# Editing a Minibinder Against an N-acetyltransferase Domain-Containing Protein

The target was an N-acetyltransferase domain-containing protein.

Target sequence: MITYEIARSFDIEKIIEVFENSGIIRPTKEKERIKSMFENANLIYFAYNNGELIGLARCVTDFSYCCYLSDLAVKKDYQKQGVGKKLIEKVREHIGEKVSLILLSANSAMNYYPKINFEKADNAFIIKRKL

Starting minibinder: NNEDEKPGDTPDQRRLKRIIQRKLLEATSRFLRARRLYRAGEMSKAEAKSRVRSALYMLESAIAQAEGNKMNTKRWLKMVAEMKALIAE

Predicted starting complex, target first:
């Protein structure tokens, strides 16, 4: 049974396992940086299968206008089963209709997000982090 | 505040509890400001409800983290009830 829960505590080792298994590229060798990312984000949902952490959505939001979904990661064995979609639904339910949900897609997921009702934004600009 | 920090906490646990405390206080500040302006007639009911709902969503996320880190949430749950009451007006 897969459950979806707002984050209560952070098991950094298990979070790193999800990042590395899922194929998402994050600085998992920098444990203090990963810890800081989760401690300072203000909306996080976790997906569990019988107590095992299998997926996560980590957001930064003002709860008023915008919400940036920085990380959406699901372990390989649970991919393509609607876990990512459900995590996004939990985020959307929590932020309400007055808050935009914004993300940057991995190249491999460019066809995924439109299928779950994301509109492609042609007016986005980025200054990439160098480290 | 000080009640939430325990003698056996590691530096990391103390830092995280302080981060969570700041999240809780920010949500409360948003609520109290909106309520004050609304009761003074300086903010419409619709705008006040919108701001309080935003504060409620923020507070609920922070309360979950407080609970997961064994912080006292009695005060914050009471604040949730006050926010919900204003939203229901």
């Amino acid at each position: 049974m897969i459950t979806y829960e707002i984050a209560r505590s952070f098991d950094i080792e298990k979070i790193i396992e999800v990042f590395e298994n899922s194929g998402i590229i994050r600085p998992t060798k920098e444990k203090e940086r990963i810890k800081s990312m989760f401690e300072n984000a203000n909306l996080i949902y976790f997906a569990y299968n019988n107590g095992e952490l299998i997926g996560l959505a980590r957001c930064v939001t003002d709860f008023s206008y915008c919400c940036y979904l920085s990380d959406l990661a699901v372990k390989k064995d649970y991919q393509k089963q609607g876990v990512g979609k459900k995590l996004i639904e939990k985020v959307r339910e929590h932020i309400g209709e007055k808050v935009s949900l914004i993300l940057l897609s991995a190249n491999s997921a460019m066809n995924y997000y439109p299928k779950i009702n994301f509109e492609k934004a042609d007016n986005a600009f980025i200054i990439k982090r160098k480290l | 505040n000080n009640e939430d920090e325990k003698p056996g906490d590691t530096p990391d646990q103390r830092r995280l509890k302080r981060i969570i405390q700041r999240k809780l206080l920010e949500a409360t500040s948003r609520f109290l400001r909106a309520r004050r302006l609304y009761r003074a007639g300086e903010m419409s009911k619709a705008e006040a409800k919108s701001r309080v709902r935003s504060a409620l969503y923020m507070l609920e996320s922070a309360i979950a983290q407080a609970e997961g880190n064994k912080m006292n949430t009695k005060r914050w749950l009471k604040m949730v009830a006050e926010m919900k009451a204003l939203i229901a007006e």

Every structure and every effect on binding described here came from computation rather than experiment.

## 1. E60L and A64W

The first design put E60L and A64W into the binder's second helix, and the predicted effect was strongly negative. Glu60 had only grazed the target's His94, and Ala64 its Ile6, Ala7 and Arg8. The edited binder could not be placed reliably, so neither swap could be blamed. The starting sequence remained the parent, the best design so far and the basis for the next.

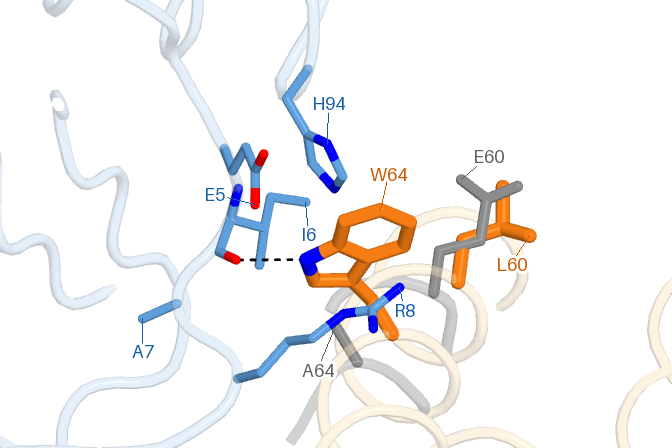
A64W and E60L, with old side chains in gray, new ones in orange, and target residues including Ile6, Arg8 and His94 in blue. Each close-up shows one of several predicted models, with close polar atoms joined by dashes; a bond that most other predictions lack is treated as absent in the text.

## 2. V52A and Q65L

With V52A and Q65L, both in helix 2, the design came out ahead in the prediction. Gln65 had sat loosely beside the target's Ala7, Arg8 and Phe10, whereas leucine nestled against all three. Position 52 made no lasting contact either way, so nonpolar packing on this loop was the likelier cause. Both swaps entered the parent.

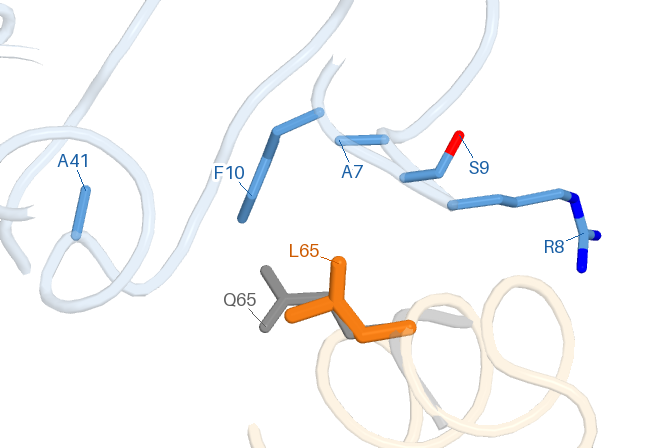
Q65L beside the target's Ala7, Arg8 and Phe10.

## 3. K23R and A64E

Combining K23R in helix 1 with A64E was predicted to be harmful. Arg23 kept lysine's hydrogen bonds to the target backbone at Glu39 and Ala41 and also reached Asn42. Glu64 traded alanine's packing against the target's Arg8 for a salt bridge. These plausible contacts did not explain the loss, and the pair was dropped.

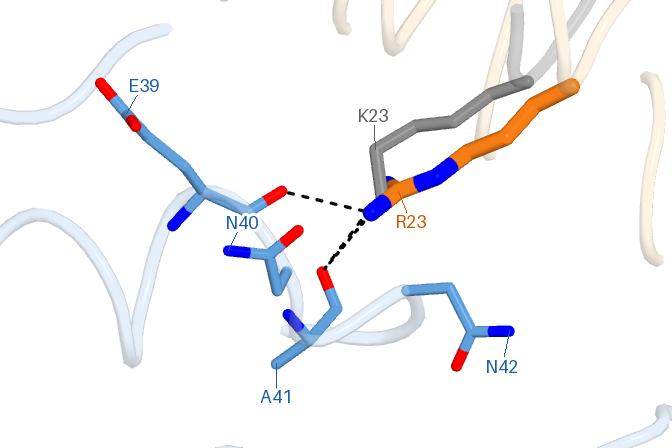
K23R with target residues Glu39 through Asn42.

## 4. Q21R and S61A

The predicted effect of Q21R with S61A was positive, and this design became the parent. Position 21, in helix 1, had no stable partner on the target. In helix 2, Ser61 gave up a hydrogen bond to the target's Asn42 backbone, leaving alanine lightly touching Ile6, Asn42, Leu43, Phe63 and His94. A methyl group may have suited this partly greasy spot better than a hydroxyl, which is costly to strip of water.

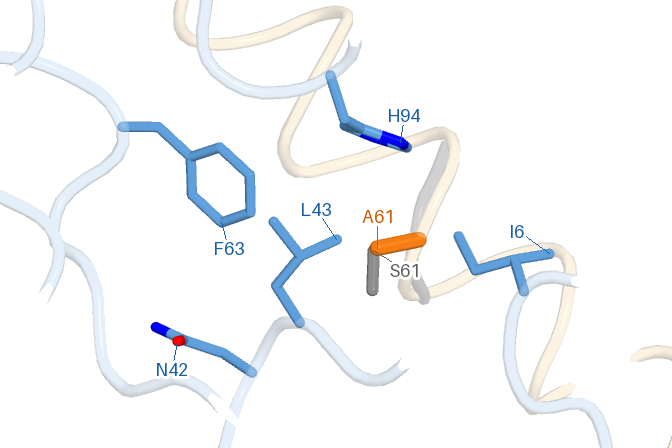
S61A among the target's Ile6, Asn42, Leu43, Phe63 and His94.

## 5. S54M and E67R

S54M and E67R, both in helix 2, left the design far behind in the prediction. Methionine lay against the target's Phe63, Ser64 and Lys98 but forfeited serine's hydrogen bonds to the Phe63 backbone and Ser64. Arg67 replaced a salt bridge to the target's Arg8 with two positive charges side by side. Either change could have been costly.

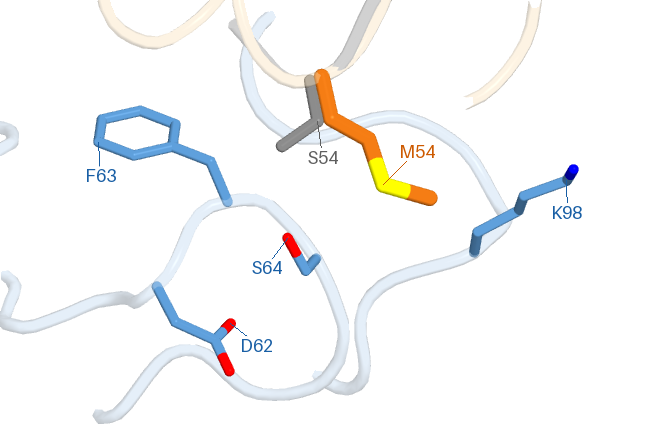
S54M near the target's Phe63, Ser64 and Lys98.

## 6. A64I

On its own, A64I was predicted to be very harmful. Alanine had rested against the target's Arg8, and isoleucine added contact with Ile6. More contact was no advantage here, perhaps because a branched side chain kept the helix from sitting close. That reading also fit the earlier designs with tryptophan or glutamate at position 64.

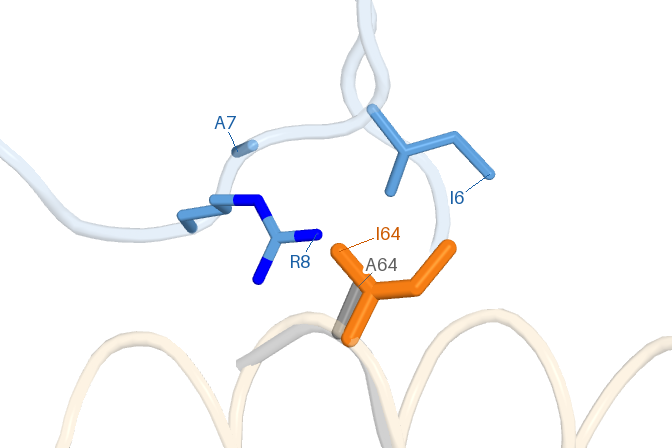
A64I facing the target's Ile6, Ala7 and Arg8.

## 7. K23R

Tried alone, K23R came out ahead in the prediction and joined the parent. Arginine again preserved the hydrogen bonds to the target's Glu39 and Ala41 backbone while leaning on Asn42. Its broad, flat tip probably fitted this stretch better, although the binder's Ile19 and Arg30 each lost a contact. The result pointed to A64E as the liability in design 3.

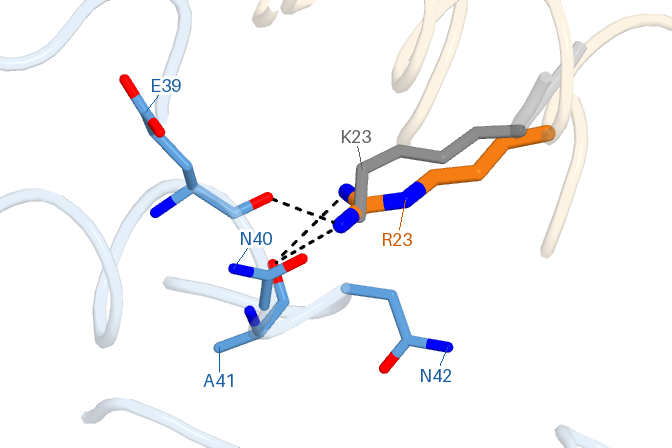
K23R alongside the target's Glu39, Ala41 and Asn42.

## 8. A61F and L65F

Introducing two aromatic rings, A61F and L65F, had a large negative predicted effect. Phe61 pressed against the target's Ile6, Asn42, Leu43 and Ile44, where alanine had made only glancing contacts. Phe65 kept leucine's partners and added the target's Ser9. One or both rings may have been too bulky for the gap between the proteins.

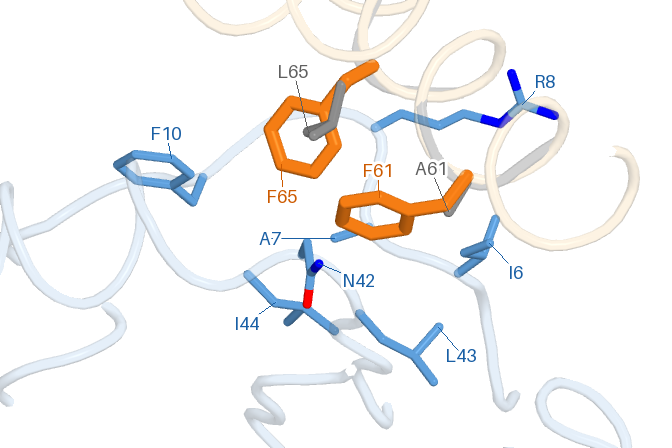
A61F and L65F with target residues including Ile6, Arg8, Phe10 and Leu43.

## 9. L25V

L25V, in helix 1, was predicted to be harmless but brought no gain. Neither leucine nor valine engaged the target consistently, which probably explained the tie. The parent kept Leu25.

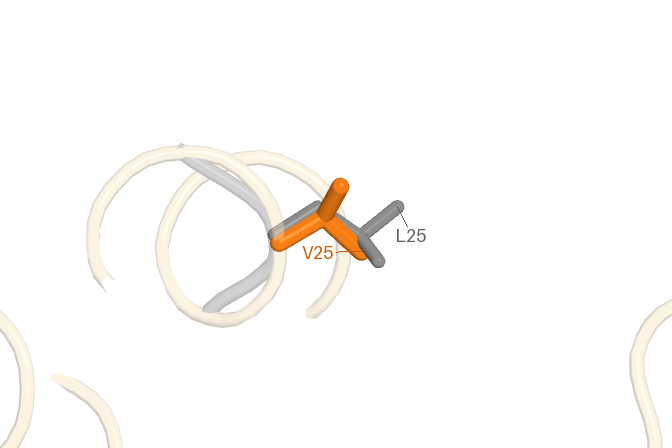
L25V, with no target residue near enough to draw.

## 10. R23Y and Y57L

The design carrying R23Y and Y57L fell far behind in the prediction. Tyr23 retained the target contacts at Glu39 and Asn42 but lost the hydrogen bond to the Ala41 backbone. In helix 2, Tyr57 had spanned the target's Phe63, His94 and Ile95, while leucine held only His94. Two parts of the interface thinned at once, so the cost could not be divided between them.

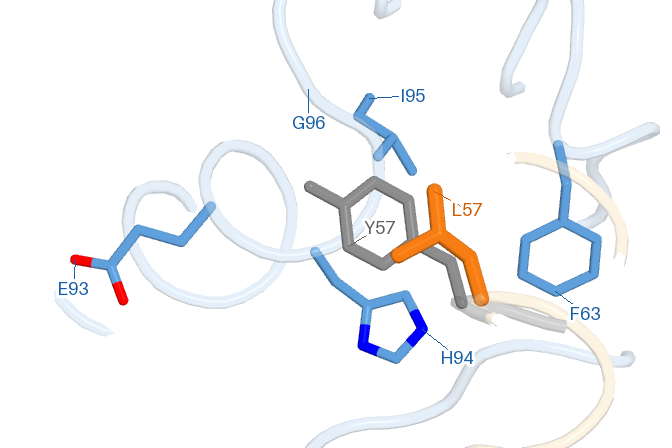
Y57L near the target's Phe63, His94 and Ile95.

## 11. R53Q and Y57N

Together, R53Q and Y57N were predicted to be helpful, and both were carried forward. Position 53, in helix 2, had no persistent target contact before or after. Asn57 let go of the target's Ile95 but stayed against Phe63, kept the hydrogen bond from its own backbone to His94, and added one to the backbone of His94. That extra bond from a compact amide was a plausible source of the gain, though Y57N was never tried alone.

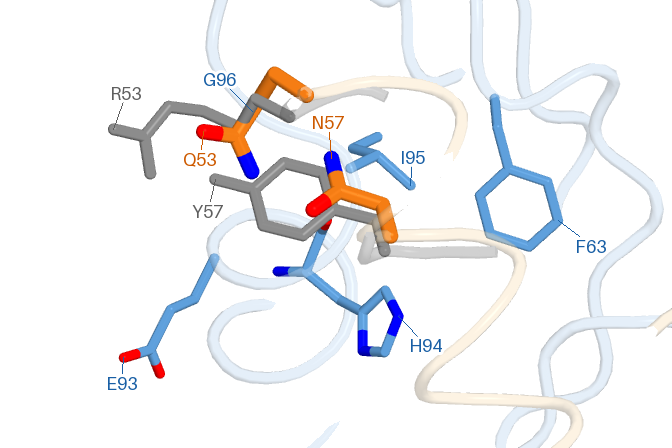
Y57N and R53Q with the target's Phe63 and Glu93 through Gly96.

## 12. E26Q and A61V

Pairing E26Q with A61V gave a negative predicted effect. Position 26, in helix 1, formed no regular contact in either form. Valine sat more firmly than alanine against the target's Leu43, Phe63 and His94, but the binder's Leu65 slipped off the target's Ala7. The added bulk may have nudged the helix out of place.

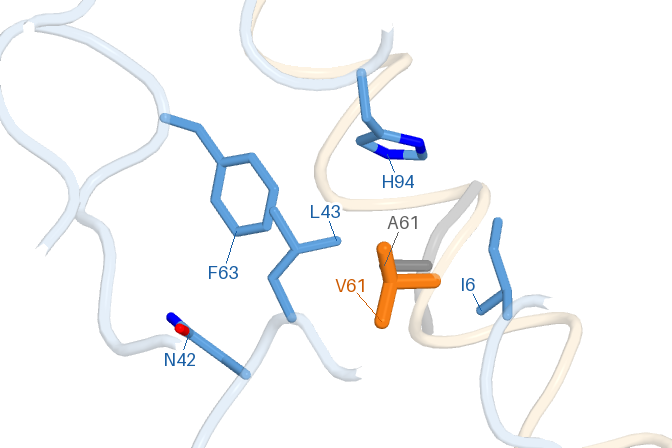
A61V amid the target's Leu43, Phe63 and His94.

## 13. D12E and A61V

A61V returned with D12E, and the design came out behind in the prediction. Glu12, in helix 1, kept aspartate's salt bridge to the target's Lys35 and stayed near the like-charged Glu32. Valine packed as in design 12, and the binder's Leu65 again lost its contact with Ala7. Two setbacks with different companions made A61V the probable cause.

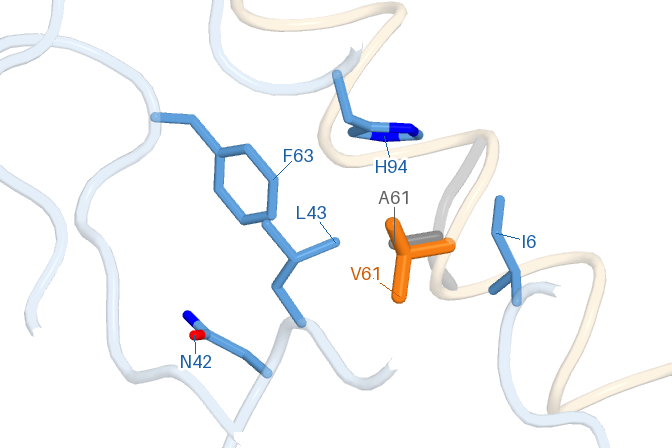
A61V with the target's Ile6, Asn42, Leu43, Phe63 and His94.

## 14. E3D and K70G

The swaps E3D and K70G left the prediction essentially level. Both lay in binder loops and had no sustained contact with the target before or after, so there was apparently little to gain or lose. Neither was kept.

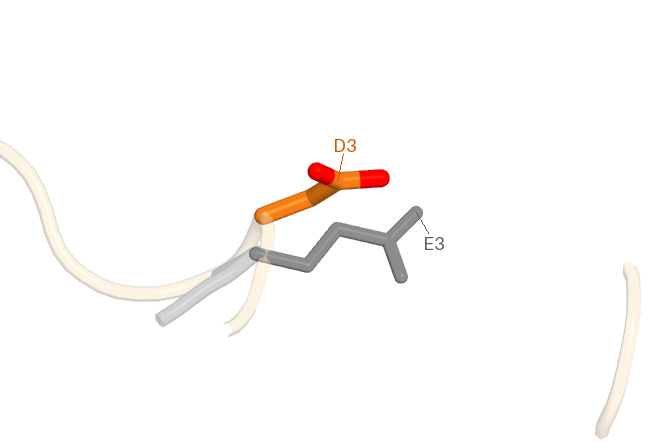
E3D, with no target residue within drawing range.

## 15. N57K and G68Y

For N57K with G68Y, the predicted effect was strongly negative. Lys57 engaged the target's His94 and Ile95 but gave up Phe63 and asparagine's bond to the His94 backbone. Farther along helix 2, Tyr68 put a ring against the target's Arg8 and Ser9, which glycine had only brushed. The binder's Leu16, Leu65 and Asn69 all lost contacts with that same target loop, suggesting crowding.

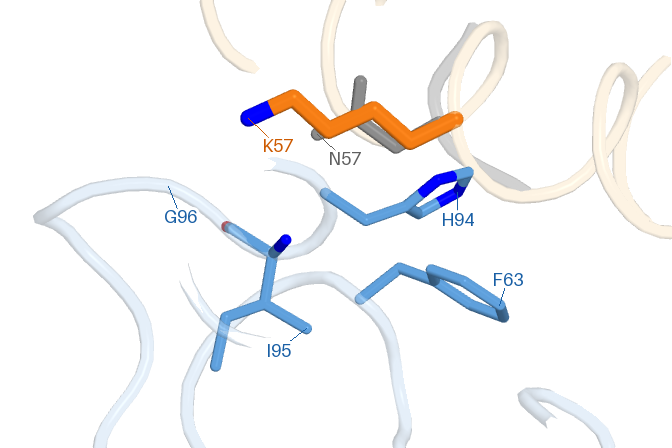
N57K beside the target's Phe63, His94 and Ile95.

## 16. S50D

S50D, in helix 2, was predicted to be neutral. Serine's hydrogen bond to the target's Lys98 became a salt bridge with some packing. The attraction may have been offset by the cost of pulling water away from the charges. Ser50 stayed in the parent.

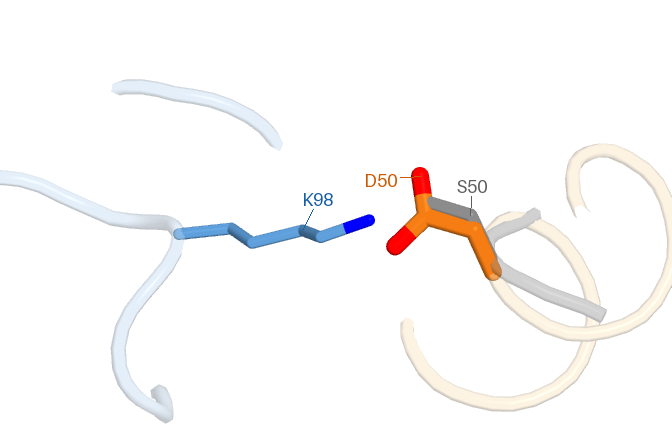
S50D opposite the target's Lys98.

## 17. S54V and G68W

S54V plus G68W was predicted to be very harmful. Valine touched the target's Phe63 but, like methionine earlier, could not replace serine's hydrogen bonds. Trp68 lay against the target's Arg8 and Ser9 and hydrogen-bonded to the latter, while the binder's Leu16, Arg30 and Leu65 lost contacts. Both the missing hydroxyl and the new bulk were reasonable suspects.

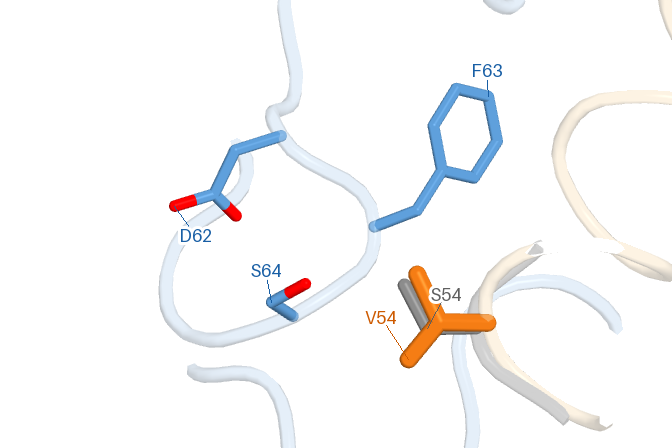
S54V next to the target's Asp62, Phe63 and Ser64.

## 18. R21Q

The reversal R21Q came out about even in the prediction, and the parent kept arginine. Neither residue held on to the target. This suggested that S61A had supplied the gain in design 4.

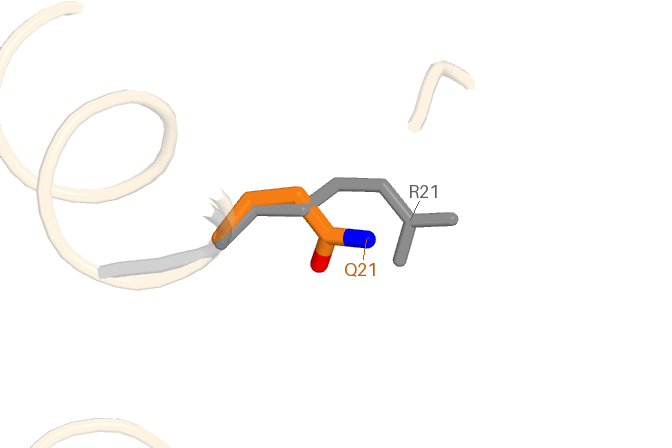
R21Q, with no target residue close enough to appear.

## 19. I19F and M58Q

I19F in helix 1 and M58Q in helix 2 put the design behind in the prediction. Phe19 settled against the target's Glu39, which isoleucine had scarcely reached. Gln58 still met the target's Phe63, but the binder's Ser54 lost its bond to Ser64. A polar amide may have been a poorer partner for the Phe63 ring than methionine, though the swaps were not separated.

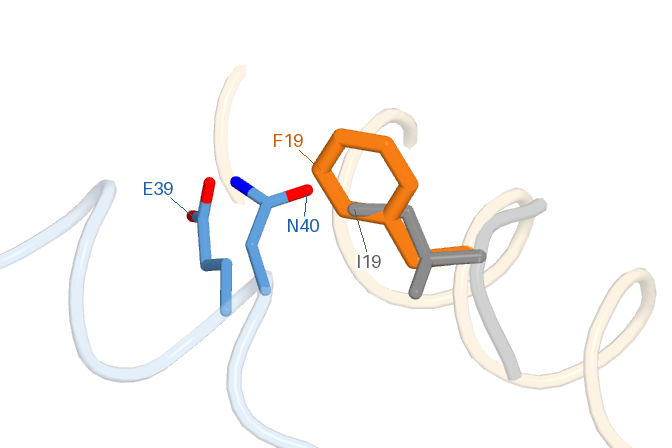
I19F by the target's Glu39 and Asn40.

## The overall best design

Design 11 was the best, far ahead of the start in the prediction. It carried Q21R, K23R, V52A, R53Q, Y57N, S61A and Q65L.

Final sequence: NNEDEKPGDTPDQRRLKRIIRRRLLEATSRFLRARRLYRAGEMSKAEAKSRAQSALNMLEAAIALAEGNKMNTKRWLKMVAEMKALIAE

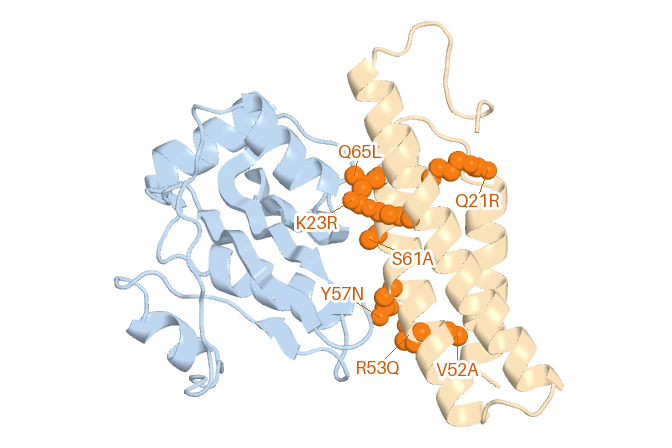
The whole final complex, with the target in pale blue, the binder in pale orange, and side chains that differ from the start as orange spheres.

## What this target wants from a binder

The predictions favored a second helix with compact side chains facing the target. Leu65 covered the target's Ala7, Arg8 and Phe10, while Glu67 paired with Arg8 and Asn69 bonded to its backbone. Around the target's Phe63, the favored set was a small hydrogen-bonding Ser54, a nonpolar Met58, and an Asn57 that also bonded to His94. Serine or aspartate at position 50 served equally well opposite the target's Lys98.

On helix 1, the clearest preference was arginine at position 23, against the target's Glu39, Ala41 and Asn42. The binder's Asp12 and Arg15 supplied salt bridges, Leu16 met the target's Phe10, and Arg30 bonded to its Asp62 backbone, though these positions were varied little or not at all.

Above all, the predictions favored keeping alanine at 61 and 64 and glycine at 68. Every design that enlarged one of them fell behind, even when it gained contacts. They also argued against nonpolar replacements for Ser54, a positive charge at 67, and a residue at 57 that leaves the target's Phe63. Most of these lessons came from paired swaps, so they were less certain than the single-swap evidence for Arg23 and Ala64.